Mutations in a minibinder against a Streptomyces yangpuensis ATP-binding protein

The target is an ATP-binding protein from Streptomyces yangpuensis, or possibly one domain of it: MPVSRQQRFPQARASVRAARQFAGDALAEWGVSERRDDIRLCVSELAANAVLHGVPEGREFCVRLSLDEGVLWIEVRDSGPGRPVAERVGPEAQRGRGLWLVTTLADEFHIRGEGVGKSARAGFKTLSG

The starting design is a 63-residue minibinder: EKSIFVDPSDKDINEIILAFLDAGLDVVIKRRGNLYEFTVEDDSDEEYQKVIDIIQEVMERNQ

The site combines a helical stretch of the target, around Leu99, Trp100 and Thr103, with a strand running from Asp107 to Gly113. The binder's first helix lies across Leu99, Trp100 and Ile111, while its second strand pairs with the target strand through backbone hydrogen bonds. All structures and changes in binding described here are computed predictions, not experimental observations. Each mutant is made from, and compared with, the best design so far, called the working design.

The first mutant changes binder leucine 18 to glutamine and is disfavored by the calculation. Leu18, on the first helix, rests against target Leu99, whereas Gln18 lies against target His53. The likely cost is the loss of a hydrophobic pairing.

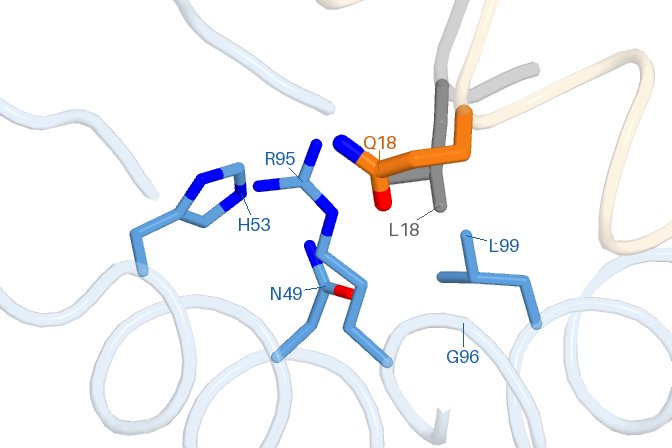
Leucine 18 to glutamine near target His53 and Leu99, with the old side chain gray, the new one orange and target residues blue. Dashes in these pictures mark polar contacts in a single prediction; the text counts only contacts that most of the models share.

Changing aspartate 10 to tryptophan together with isoleucine 13 to tyrosine makes no real difference to the calculation. Both original helix residues touch target Trp100. Trp10 also reaches target Ala93, Gly96 and Arg97, and Tyr13 adds target Leu99 and a hydrogen bond to Thr103. New hydrogen bonds appear elsewhere, but binder Asn14 and Ile17 lose some contacts, so gains and losses may cancel. Neither mutation is kept.

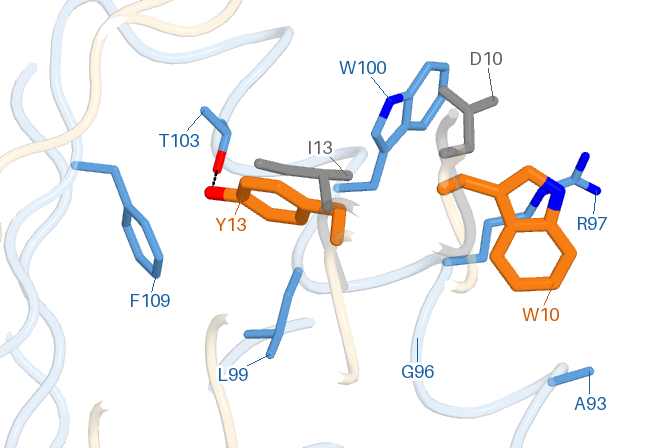
Aspartate 10 to tryptophan and isoleucine 13 to tyrosine, with target Arg97, Trp100 and Thr103.

The calculation strongly disfavors leucine 21 to aspartate. On the binder helix, Leu21 lies against target Ile111 and Lys118; the mutant cannot be placed reliably on the target. Burying a short, charged side chain beside Ile111 probably costs more than the nearby lysine can repay.

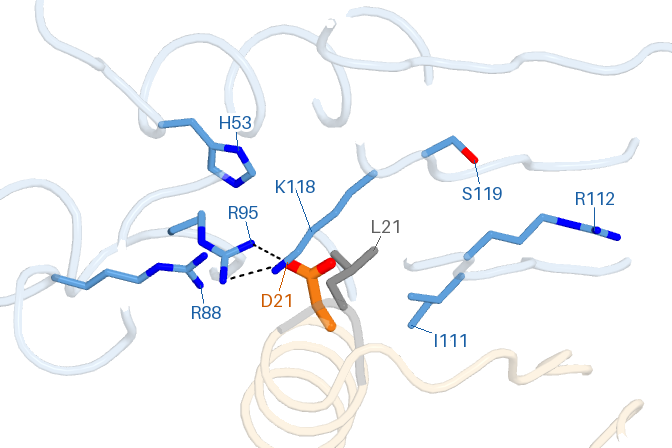
Leucine 21 to aspartate, with target Ile111 and Lys118.

Leucine 18 to serine, paired with aspartate 22 to glutamine, is disfavored. The small Ser18 only grazes target Leu99, and Gln22, also on the helix, gives up a salt bridge to target Lys118 without finding a stable partner. Either loss could be responsible.

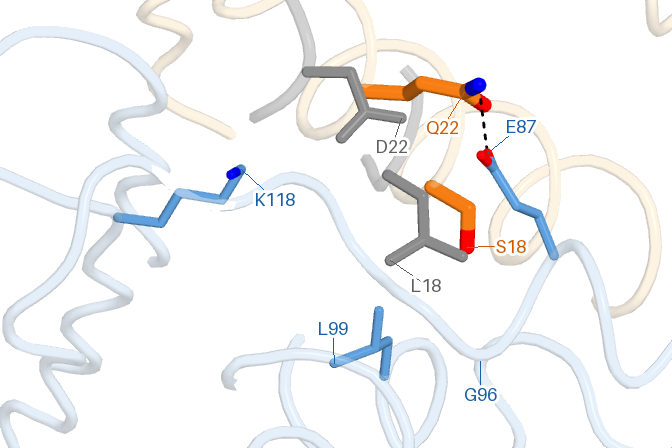
Leucine 18 to serine and aspartate 22 to glutamine, beside target Leu99 and Lys118.

A mutant combining asparagine 14 to aspartate with isoleucine 17 to tryptophan is heavily disfavored. In the working design's helix, Asn14 hydrogen bonds to the target backbone at Gly96, Arg97 and Trp100, and Ile17 nestles among target Leu99, Phe109 and Ile111. No trustworthy arrangement emerges for the mutant complex. Aspartate lacks the amide's hydrogen bond donor and tryptophan is far bulkier than isoleucine, so both are plausible causes.

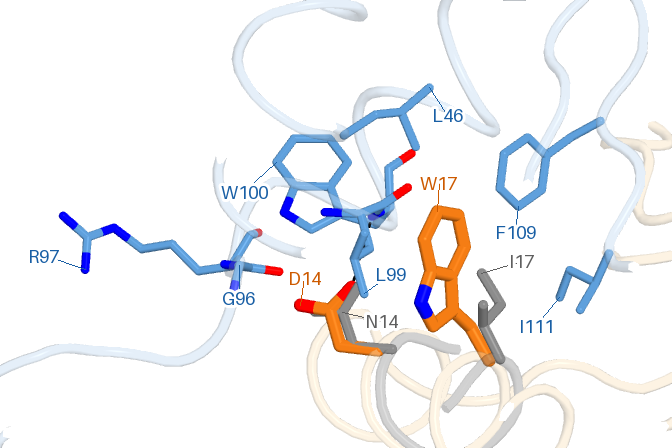
Asparagine 14 to aspartate and isoleucine 17 to tryptophan, with target Gly96, Leu99, Trp100 and Phe109.

Isoleucine 13 to alanine with isoleucine 17 to valine is also strongly disfavored. Ala13 hardly reaches target Trp100, and Val17 keeps target Leu99 but loses Phe109 and Ile111. Some packing is gained along the binder strand, while binder Asn14, Leu25 and Tyr36 lose hydrogen bonds. Shrinking both side chains probably leaves the hydrophobic center underfilled.

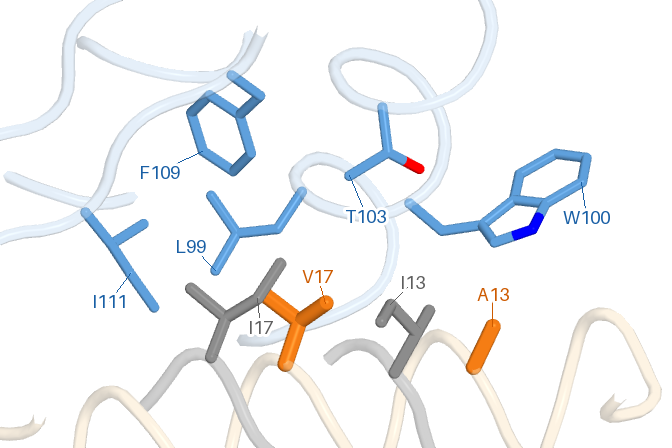
Isoleucine 13 to alanine and isoleucine 17 to valine, with target Leu99, Trp100, Phe109 and Ile111.

Lysine 30 to arginine is favored by the calculation. Lys30, on the binder's second strand, lies alongside target Glu108; Arg30 keeps that contact and adds a salt bridge to it. The longer reach and broad guanidinium group may meet the carboxylate more easily. This mutant becomes the working design.

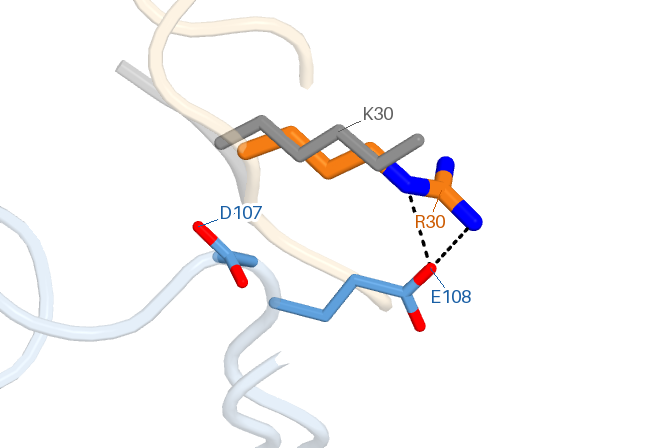
Lysine 30 to arginine, beside target Asp107 and Glu108.

Mutating asparagine 14 to phenylalanine and arginine 31 to histidine is disfavored by a wide margin. Phe14 touches target Gly96 and Leu99 but cannot make the asparagine's hydrogen bonds to the target backbone, and binder Leu18 and Asp22 lose their hold on target Arg95. Position 31, on the second strand, only skims the target before and after. This points toward position 14, though the pair does not isolate it.

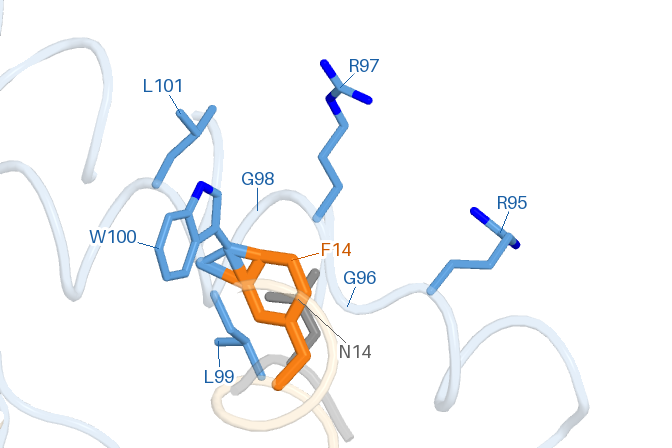
Asparagine 14 to phenylalanine, with target Gly96, Arg97, Leu99 and Trp100.

The calculation favors isoleucine 13 to methionine together with leucine 21 to methionine. Met13 retains target Trp100 and extends to Thr103. Where Leu21 in the working design meets target Ile111, Met21 also reaches Leu99 and Lys118. Binder Ile29 gains contact with target Thr103 and binder Tyr36 a hydrogen bond to Thr104, although contacts with target Arg95 and Gly96 are lost. Long, flexible nonpolar chains may follow this surface better, but neither mutation can be credited alone. Both join Arg30 in the working design.

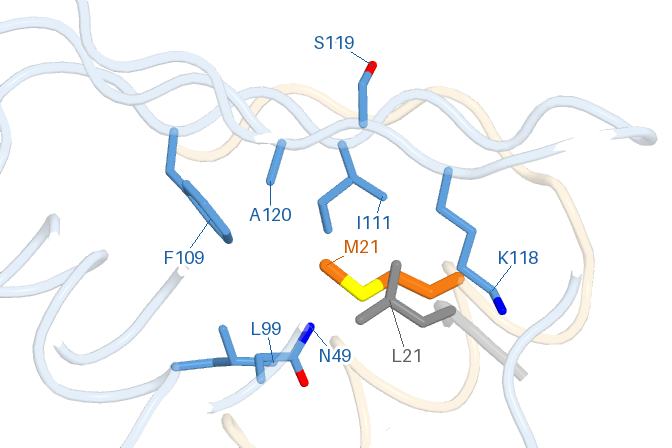
Leucine 21 to methionine, with target Leu99, Ile111 and Lys118.

Aspartate 26 to alanine is neither favored nor disfavored. Asp26, on the second strand, leans on target Arg112 and hydrogen bonds to the backbone of Gly113, while Ala26 makes only glancing contact. Binder Leu18 and Asp22 regain their contacts around target Arg95, which may compensate. The working design keeps Asp26.

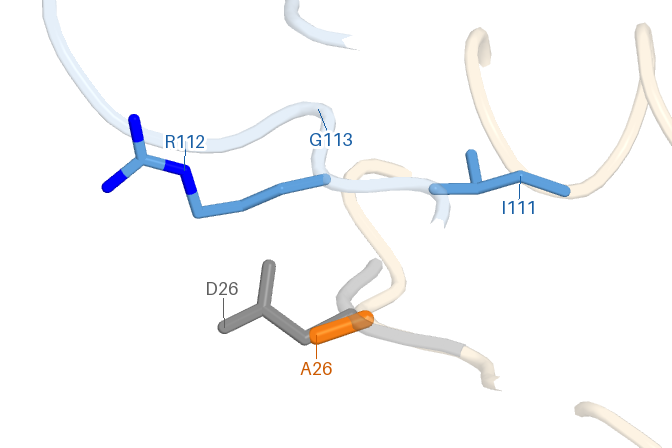
Aspartate 26 to alanine, beside target Ile111, Arg112 and Gly113.

The calculation is indifferent to aspartate 10 to glutamate. Either acid sits against target Trp100, so the extra methylene appears to add nothing, and the mutation is not carried forward.

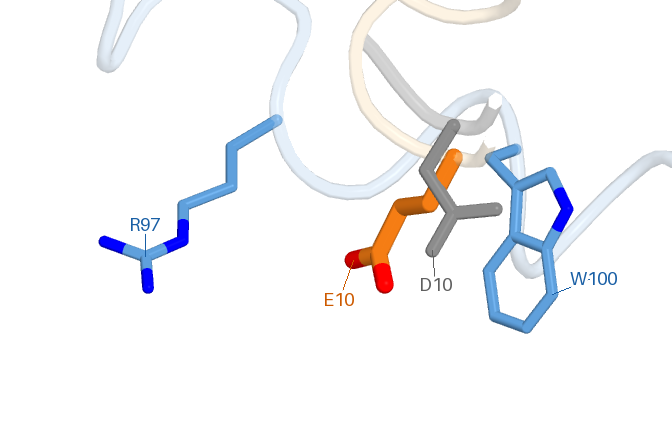
Aspartate 10 to glutamate, with target Arg97 and Trp100.

Phenylalanine 20 to leucine comes out about level with the working design. Both side chains reach from the helix to target Ile111, suggesting that this nonpolar contact does not need an aromatic ring. Phe20 stays.

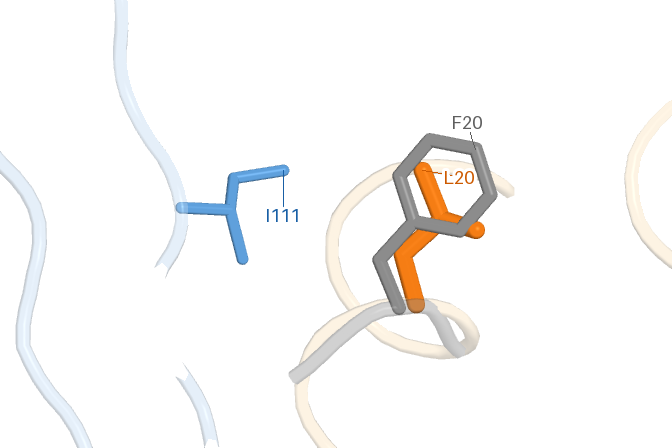
Phenylalanine 20 to leucine, next to target Ile111.

Valine 28 to leucine is disfavored by the calculation. Val28 rests on target His110, and Leu28 touches Glu108 as well, so the contacts do not explain the result. One possibility is that beta-branched valine better supports the binder strand where it pairs with the target.

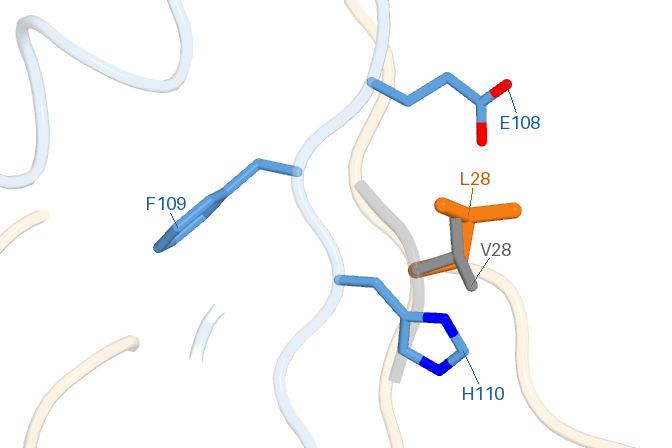
Valine 28 to leucine, with target Glu108, Phe109 and His110.

On its own, isoleucine 17 to tryptophan is strongly disfavored. Trp17 keeps target Leu99, Phe109 and Ile111 and adds Leu46, Val102 and Thr103, but binder Met13 loses target Trp100 and binder Met21 loses target Ile111. The large ring seems to gain its contacts by prying its neighbors away. It could also account for the earlier setback alongside Asp14, leaving that aspartate's own effect unknown.

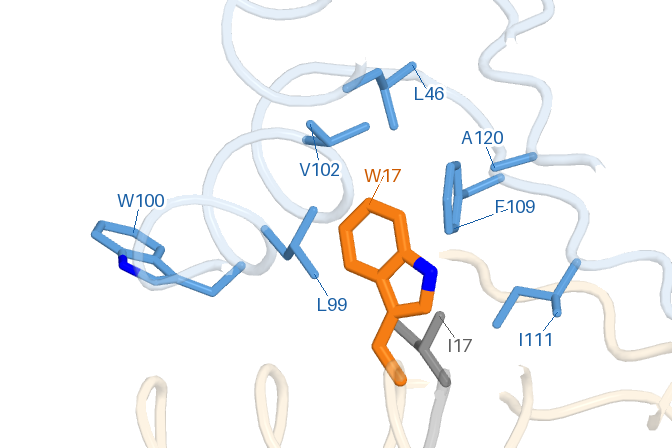
Isoleucine 17 to tryptophan, among target Leu46, Leu99, Val102, Phe109 and Ile111.

Combining aspartate 10 to glutamate with arginine 31 to lysine leaves the prediction essentially unchanged. Glu10 stays against target Trp100, and position 31 trades faint contact with target Thr104 and Asp107 for equally faint contact with Thr103. Both charges are preserved, which may be why little changes. Neither mutation is adopted.

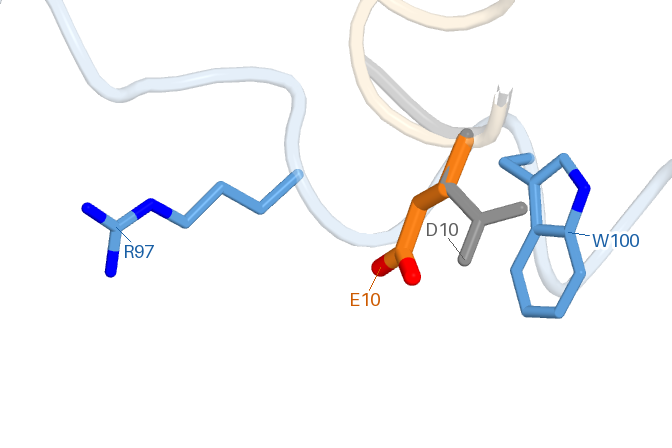
Aspartate 10 to glutamate, beside target Arg97 and Trp100.

Aspartate 10 to glutamate with glutamate 41 to lysine draws no preference from the calculation. The contact with target Trp100 persists. Binder Glu41 sits in a loop with no lasting target contact, and Lys41 merely brushes target His110, probably too peripheral for the charge reversal to matter. The working design is unchanged.

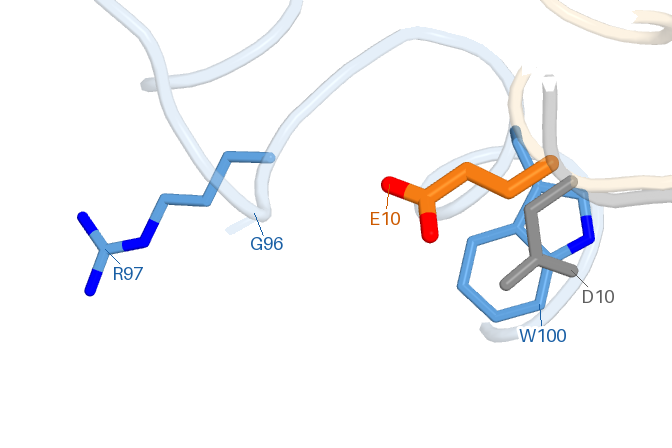
Aspartate 10 to glutamate, shown near target Arg97 and Trp100.

Arginine 31 to lysine alone is likewise neutral and is not kept. Arg31 grazes target Thr104 and Asp107, and Lys31 only Asp107, consistent with a position at the fringe of the interface.

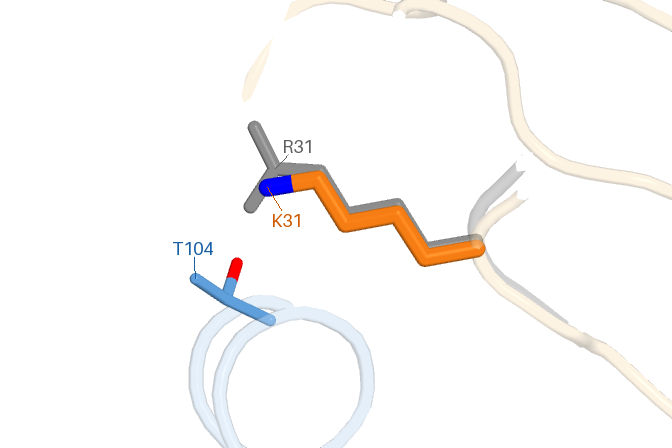
Arginine 31 to lysine, near target Thr104.

The best design overall carries isoleucine 13 to methionine, leucine 21 to methionine and lysine 30 to arginine. The calculation strongly favors it over the start and models its interface with confidence.

Its sequence is: EKSIFVDPSDKDMNEIILAFMDAGLDVVIRRRGNLYEFTVEDDSDEEYQKVIDIIQEVMERNQ

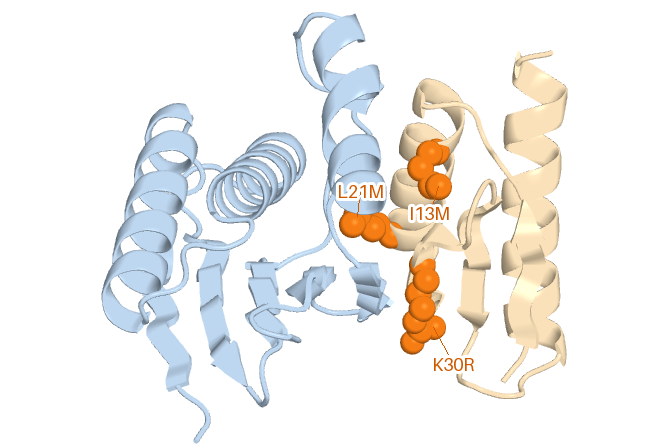
The whole final complex, with the target pale blue, the binder pale orange and side chains that differ from the start as orange spheres.

For this target, the predictions favor a binder helix with nonpolar side chains sized to the surface formed by target Leu99, Trp100, Phe109 and Ile111. That means isoleucine at binder position 17, leucine at 18 and methionines, tested only as a pair, at 13 and 21, with either phenylalanine or leucine at 20. Asn14, which hydrogen bonds to the target backbone, seems worth keeping, although it is never changed alone. Beside the helix, the preferred design pairs a strand with target Phe109 through Gly113, with valine at binder position 28 and arginine at 30 to meet target Glu108.

Binder positions 10, 26, 31 and 41 accept the substitutions tried with no predicted gain. The changes to avoid, by these predictions, are tryptophan at 17, shrinking 13 and 17 together, aspartate at 21, leucine at 28 and polar residues at 18. Extra contacts alone do not improve predicted binding, especially when neighboring residues lose theirs.